A minibinder for a putative restriction endonuclease domain

A binding site that mixes nonpolar and charged side chains poses a problem of balance. Covering hydrocarbon releases water and is generally favorable, whereas stripping water from a charge has a cost that the partner must repay. The site considered here is such a surface, largely helical, on a putative restriction endonuclease domain-containing protein from Verrucomicrobiota. Its designed partner is a minibinder of 63 residues.

Target sequence: MIDLLNQPGFQKRVIPLSVKAWHQMIAKGLAPERAELIRGVIVEKMPKSILHIKLAGRLFILLLEALGGSFWVRKEDPLSLEDSEPEPDLSVIEGREEEFNSHPSTAKLVVEVSVSTLAEDRALAPIYAEAGVEEYWIINGRERCLEVFRKPGTSGYEIQETHSAGQTLLCAALPGVSVDVSALFQGLPEAEA

Starting binder sequence: MTLRELASQFANALLAPGNEDSEEAVFERFLRVASGLLPGRTREEYRRVFQETLADVRRAAAQ

Predicted starting complex, target first:
Amino acid sequence: MIDLLNQPGFQKRVIPLSVKAWHQMIAKGLAPERAELIRGVIVEKMPKSILHIKLAGRLFILLLEALGGSFWVRKEDPLSLEDSEPEPDLSVIEGREEEFNSHPSTAKLVVEVSVSTLAEDRALAPIYAEAGVEEYWIINGRERCLEVFRKPGTSGYEIQETHSAGQTLLCAALPGVSVDVSALFQGLPEAEA
Amino acid sequence: MTLRELASQFANALLAPGNEDSEEAVFERFLRVASGLLPGRTREEYRRVFQETLADVRRAAAQ
Repeated sequence: MIDLLNQPGFQKRVIPLSVKAWHQMIAKGLAPERAELIRGVIVEKMPKSILHIKLAGRLFILLLEALGGSFWVRKEDPLSLEDSEPEPDLSVIEGREEEFNSHPSTAKLVVEVSVSTLAEDRALAPIYAEAGVEEYWIINGRERCLEVFRKPGTSGYEIQETHSAGQTLLCAALPGVSVDVSALFQGLPEAEA
Repeated sequence: MTLRELASQFANALLAPGNEDSEEAVFERFLRVASGLLPGRTREEYRRVFQETLADVRRAAAQ
């Protein structure tokens, strides 16, 4: 199986699953549990470490406290994009939850917490940029820093920055939202091997 | 999001290792968010929901 997937040109002949077909699988109980659709491929979600859970929880409360009722702060909820339906750790949608009858197709901010999935989370940046997600954050649990992507374009984000201990990240997409990097990680365990 | 789900987030923050905030301080943070997002209750009603939720979270953590 793996040797076949490595053959030159074979991957180009894979027919991607549409988001619409994915929704039909979910509705019929045919979808795997804890999976998401990325570029037409059904991908199993990684188990979450305690560090991941604590970082996501802290940021969720931070966003709830910073934002008023004109924003919808979501945790582990899907975004229905052109060819993907990721379930980011956090997303912030302009508008009230009651205004939506289907999964949002973009966001002001998406946050992914990375402990063991950094390369995958970086590879999601073009997908979020194509969807017009104004700002994308990767919380790098191993290096204890924040990777920030801004100004989405057709080929990815035009701006990429890293914020480390001693710095404060100001969210350009959501004025009034900021993260003190040292405080975010304070008292949390180091990433496990 | 329901009021009880919101209260659970703040209760977990209160009980988290390294938390230095008092129960009352965390309740006040919860109250500020809850009154804005899920209005229509008195302070005492918000406190009751928070305290009931905290008791549930404490019970779950004690096993």

On the target, the nonpolar F60, I61 and L64 share a helical stretch with G57 and the charged K54, R58 and E65. The site also takes in K75 on a strand, E97 in another helical segment, and Q186 and G187 in a loop. Each mutant is made from the best design so far, initially the starting binder, and is compared with it. All the structures are predicted by computer, and the outcomes are calculated from their interfaces rather than measured.

Mutant 1. Grafting R29A onto the starting design is predicted to loosen its grip on the target. R29, on the binder's second helix, forms a salt bridge with target E65. Alanine has neither the reach nor the charge for this pairing, and the mutant cannot be placed on the target with confidence. Loss of the salt bridge is the likely cause, and arginine stays.

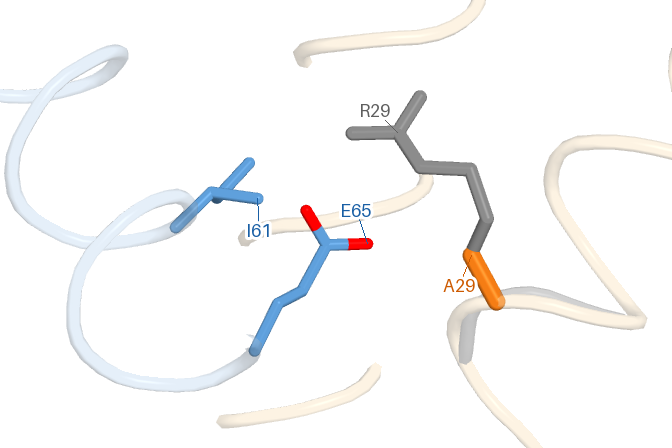
R29A is laid onto the starting pose, with the old side chain in gray, the new one in orange, and target I61 and E65 in blue. In every panel, a dashed line is a polar contact in that particular model; the text goes by what most predictions agree on, which may be fewer bonds.

Mutant 2. With V33A, the binder is expected to hold the target more loosely. V33 lies one turn beyond R29 on the second helix and rests against target L64 and E65. No reliable bound arrangement emerges for the alanine mutant, so its contacts are unknown. Trimming the branched side chain to a methyl group probably leaves this patch poorly filled, and valine is retained.

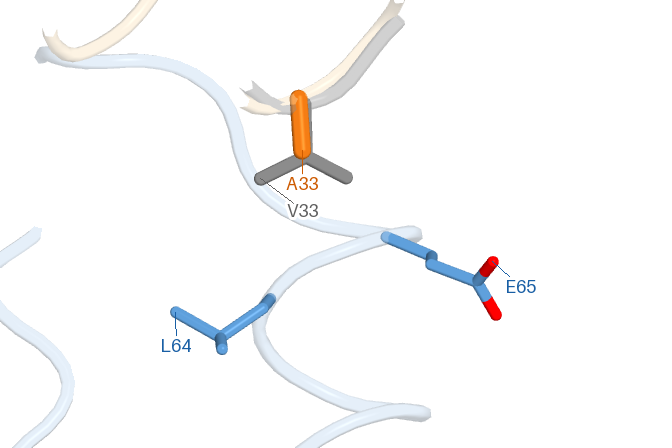
V33A is superimposed on the starting pose beside target L64 and E65.

Mutant 3. The model suggests that F10N leaves affinity for the target lower than before. On the binder's first helix, the ring of F10 lies against target I61 and E65, whereas with asparagine the binder's placement becomes uncertain. A small amide that prefers water or hydrogen-bonding partners is presumably a poor cover for isoleucine. The mutation is set aside.

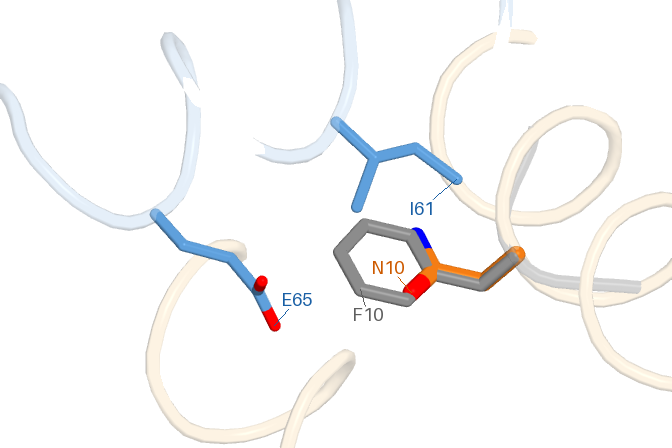
F10N is shown on the starting pose with target I61 and E65.

Mutant 4. What R29Y does to predicted binding, relative to the best design so far, is reduce it. Tyrosine is large and can donate a hydrogen bond, but it is neutral and cannot reproduce the salt bridge from binder R29 to target E65. The prediction settles on no trustworthy complex. Taken with the alanine result, this suggests that bulk does not substitute for positive charge, and R29 remains.

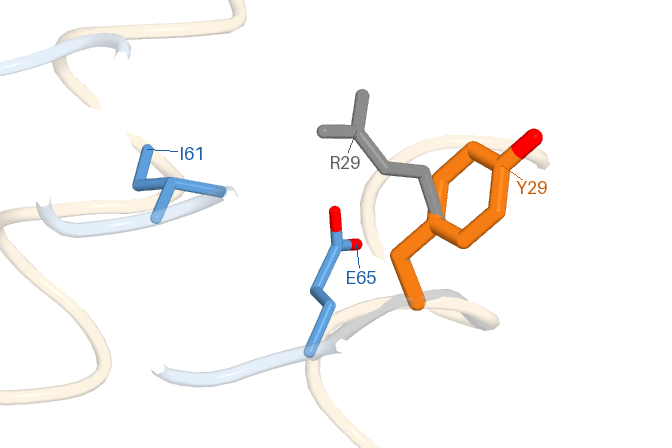
R29Y is overlaid on the starting pose near target I61 and E65.

Mutant 5. Introducing R29E into the starting design weakens its modelled grip. The mutation reverses the charge that pairs with target E65, so that in the original geometry one carboxylate would face another. Repulsion is plausible, although the bound structure is too uncertain to show it. What alanine, tyrosine and glutamate share is the lack of a positive charge, which is the simplest explanation for all three outcomes. Arginine is again kept.

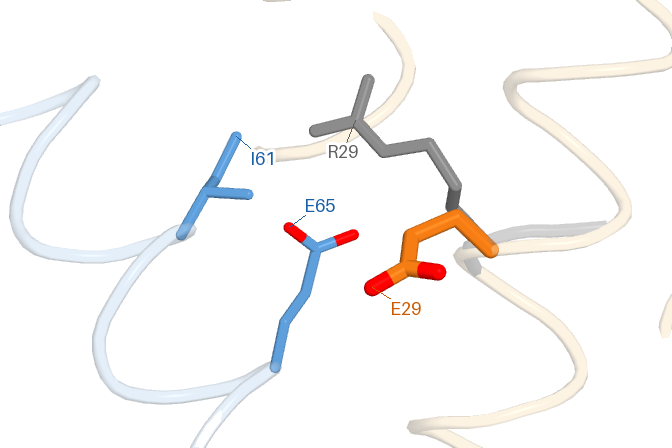
R29E is placed on the starting pose alongside target I61 and E65.

Mutant 6. As for F10E, the prediction is a binder that holds the target more loosely. The ring that meets target I61 and E65 gives way to an acid, and no dependable binding geometry results. If the original pose held, a carboxylate would sit beside both a hydrocarbon and a like charge. As with asparagine, loss of the broad nonpolar ring may be explanation enough, and F10 stays.

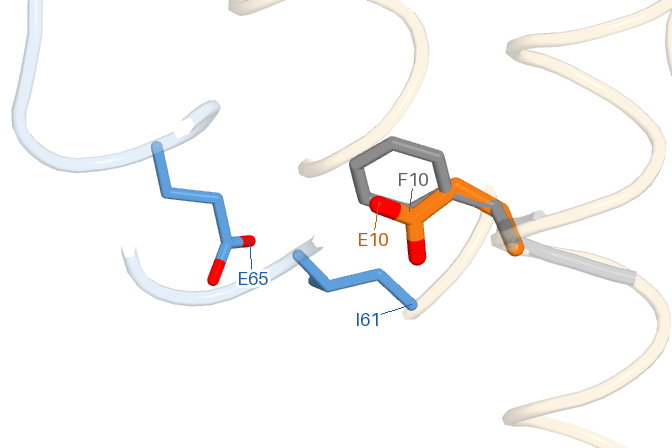
F10E is mapped onto the starting pose next to target I61 and E65.

Mutant 7. The calculation indicates that M1N lowers affinity for the target. In the starting design, M1 in the binder's terminal loop contacts target F60 and L64, while its backbone forms a hydrogen bond to target E97. The mutant's position on the target is unresolved. Because asparagine offers the same backbone groups, the loss more probably reflects removal of methionine's flexible, nonpolar side chain. The starting design remains the best so far.

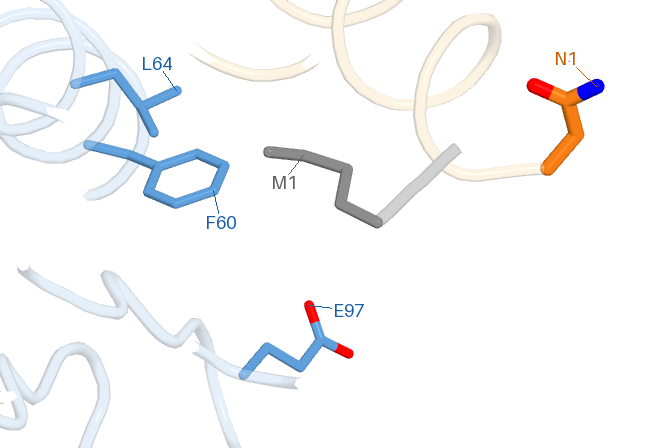
M1N is laid over the starting pose with target F60, L64 and E97.

Mutant 8. What Q9E does to computed binding is improve it greatly. Q9, on the binder's first helix, lies against target F60 and I61. Glutamate keeps these contacts and adds a salt bridge to target K75. The two side chains are nearly the same size and shape, so the gain appears to come from supplying a complementary charge without disturbing the fit. Q9E is carried forward.

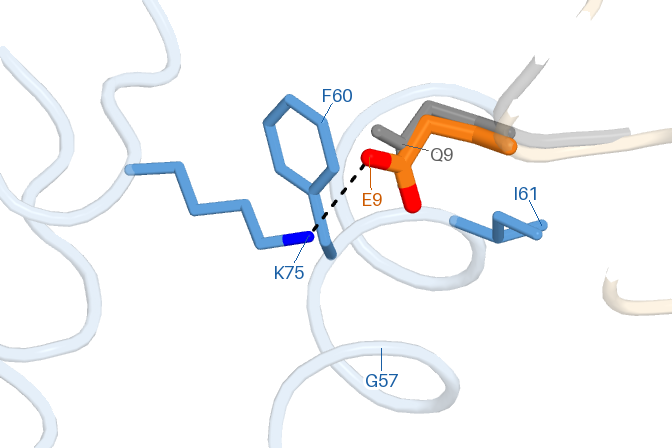
Q9E is shown among target G57, F60, I61 and K75.

Mutant 9. Grafting E9Y onto the best design so far loosens its predicted grip. Tyrosine still meets target F60 and I61 and also lies against G57 and K75, but the salt bridge to K75 is gone. The ring thus touches a wider area of the target and nevertheless fares worse, which suggests that the extra packing does not repay the lost ion pair. E9 is retained.

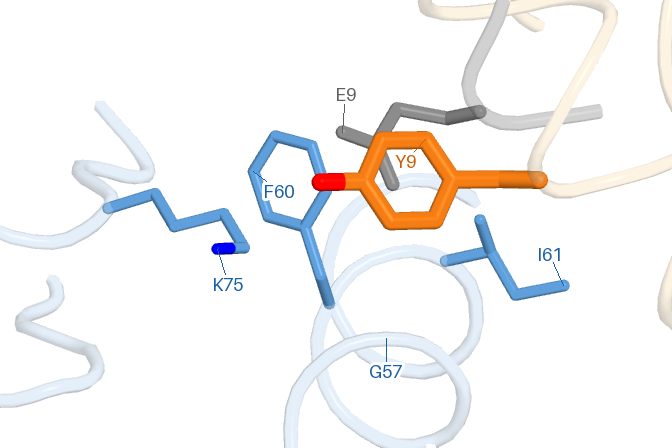
E9Y appears with target G57, F60, I61 and K75.

Mutant 10. With A16D, the binder is predicted to hold the target far more tightly. A16, in the loop between the binder's first and second helices, makes no persistent contact with the target. Aspartate at this position forms a salt bridge with target R58. The loop appears to lie close enough for a short acidic side chain to engage the guanidinium group, as a methyl group cannot. A16D joins Q9E in the best design so far.

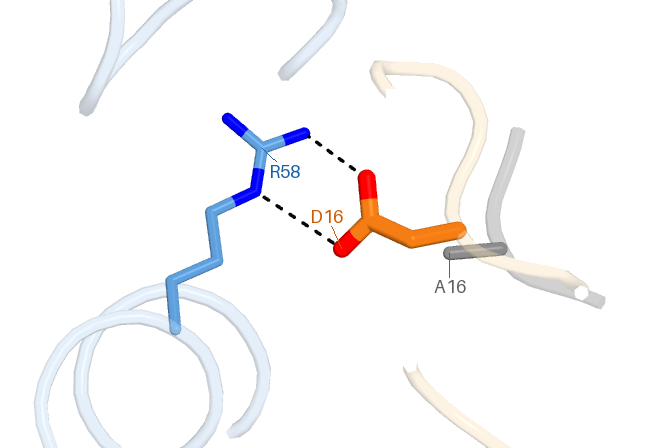
A16D is shown beside target R58.

Mutant 11. The model suggests that A25S leaves affinity about where it was. Position 25 lies on the binder's second helix, a turn before R29, but neither alanine nor serine makes a lasting contact with the target. The added hydroxyl apparently has nothing to gain or disturb at the interface, and the mutation is not adopted.

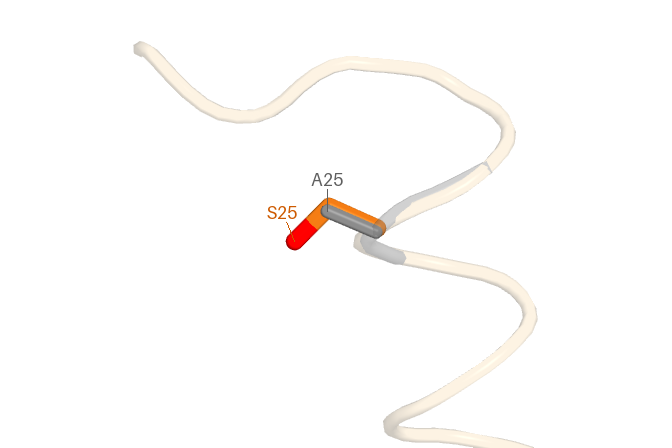
A25S is shown with no target residue near enough to be drawn.

Mutant 12. The predicted effect of G18E, relative to the best design so far, is to reduce binding. G18, in the same binder loop as D16, only grazes target R58 and Q186. Glutamate rests against target Q186 and G187 and forms no salt bridge with R58. These contacts do not by themselves explain the decline. The loop may need glycine's backbone freedom, or the carboxylate may lose water without gaining a countercharge. Glycine stays.

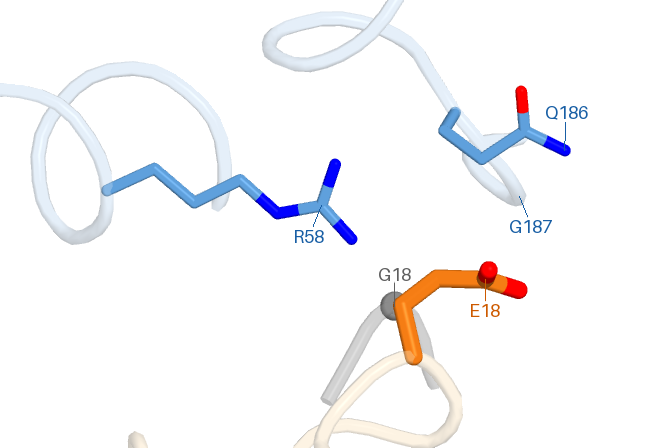
G18E is drawn with target R58, Q186 and G187.

Mutant 13. Adding R41M to the best design so far leaves its computed grip essentially unchanged. R41 sits in a binder loop beyond the second helix, and neither it nor methionine engages the target consistently. Removing a charge seems to matter little when that charge has no partner across the interface. The design continues with R41.

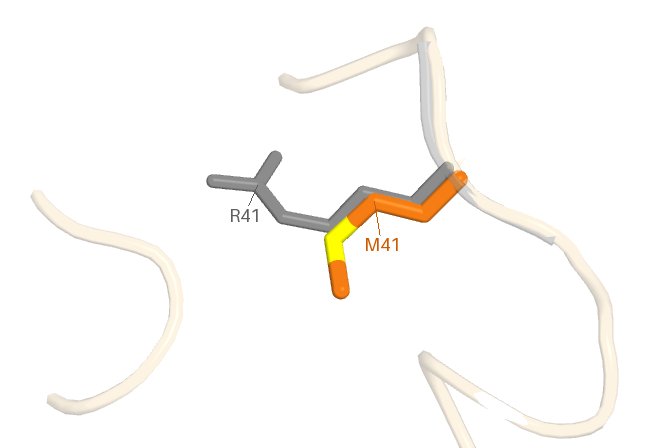
R41M is shown without target residues, none being close enough to draw.

Mutant 14. In the case of F10I, the binder is expected to hold the target far more loosely. Phenylalanine spans target I61 and E65, whereas isoleucine reaches only I61. Elsewhere, binder R29 loses its close packing against target E65, and binder M1 gains a contact with target L64 that evidently does not compensate. Since isoleucine is itself nonpolar, hydrophobicity alone seems insufficient. The size and flat shape of the ring, also missing from asparagine and glutamate, are probably what this position needs. F10 is kept.

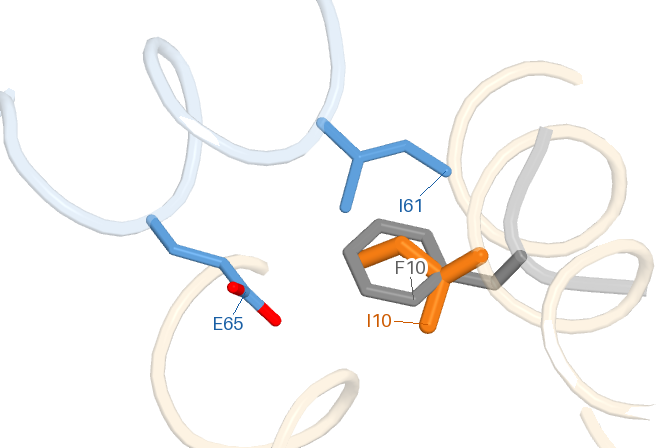
F10I is shown against target I61 and E65.

Mutant 15. According to the model, E20L leaves affinity much as before. E20 lies in the loop leading into the binder's second helix and has no sustained contact with the target, and leucine acquires none. A hydrophobic side chain presumably brings no benefit unless there is a target surface for it to cover. The mutation is not carried forward.

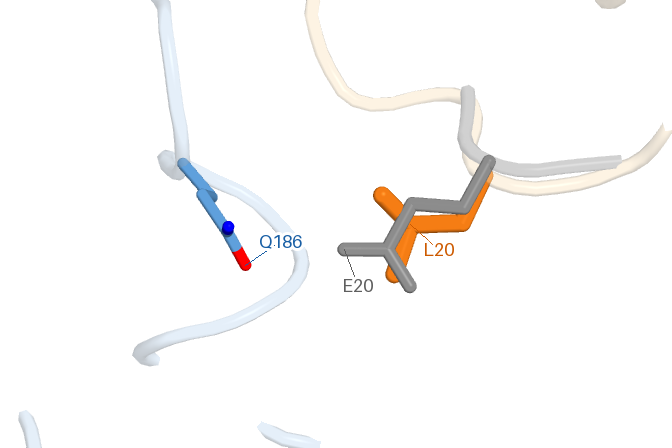
E20L is pictured with target Q186.

Mutant 16. What E9F does to predicted binding is reduce it sharply. Phenylalanine preserves the contacts with target F60 and I61 and lies against K75, but it cannot form glutamate's salt bridge to that lysine. Glutamine, tyrosine and phenylalanine are all neutral and all fare worse than glutamate, which points to charge as the deciding property. The fall is larger than with tyrosine, perhaps for want of a hydroxyl near the lysine, although the two mutants are made from different parent designs. E9 remains.

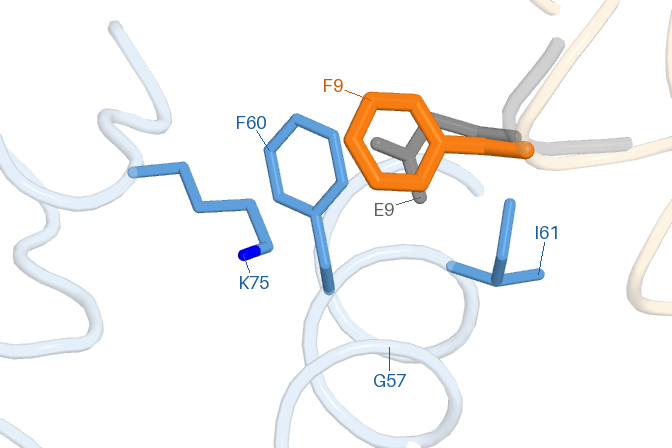
E9F is displayed with target G57, F60, I61 and K75.

The best design overall is Q9E/A16D. It is predicted to bind far better than the starting design, and its interface is modelled with confidence.

Final binder sequence: MTLRELASEFANALLDPGNEDSEEAVFERFLRVASGLLPGRTREEYRRVFQETLADVRRAAAQ

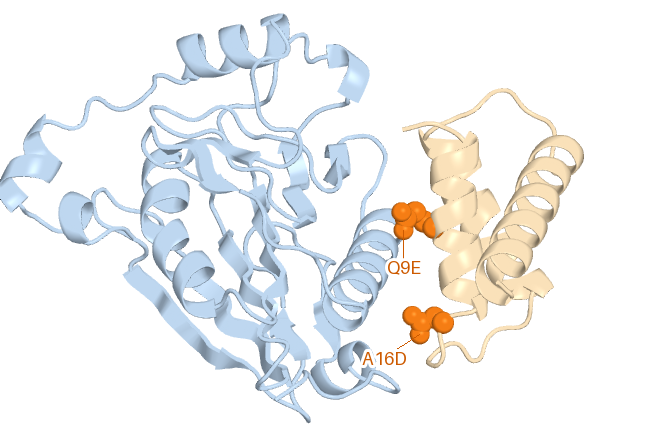
The whole final complex is shown with the target in pale blue, the binder in pale orange, and the side chains changed by Q9E/A16D as orange spheres.

The predictions favor a binder that covers the target's nonpolar patch of F60, I61 and L64 while pairing with the charges around it. For the covering, they favor phenylalanine at binder position 10, spanning target I61 and E65, and a side chain with valine's bulk at position 33, against target L64 and E65. Methionine is preferred to asparagine at binder position 1, which in the final complex rests on target F60. The evidence at positions 1 and 33 is limited to one substitution each.

For the pairing, the predictions favor glutamate at binder position 9 opposite target K75, aspartate at position 16 opposite target R58, and arginine at position 29 opposite target E65. The preference is therefore local, with each charge chosen for the residue it faces. The changes tried at binder positions 20, 25 and 41, which make no lasting contact, have little effect.

The changes to avoid, on these predictions, are a neutral side chain at binder position 9, even an aromatic one that touches more of the target, and removal or reversal of the charge at position 29. Replacing the ring at position 10, shrinking V33 and putting glutamate in place of G18 are also disfavored. On this surface, added contact appears to count for less than a side chain whose shape and charge match its neighbors on the target.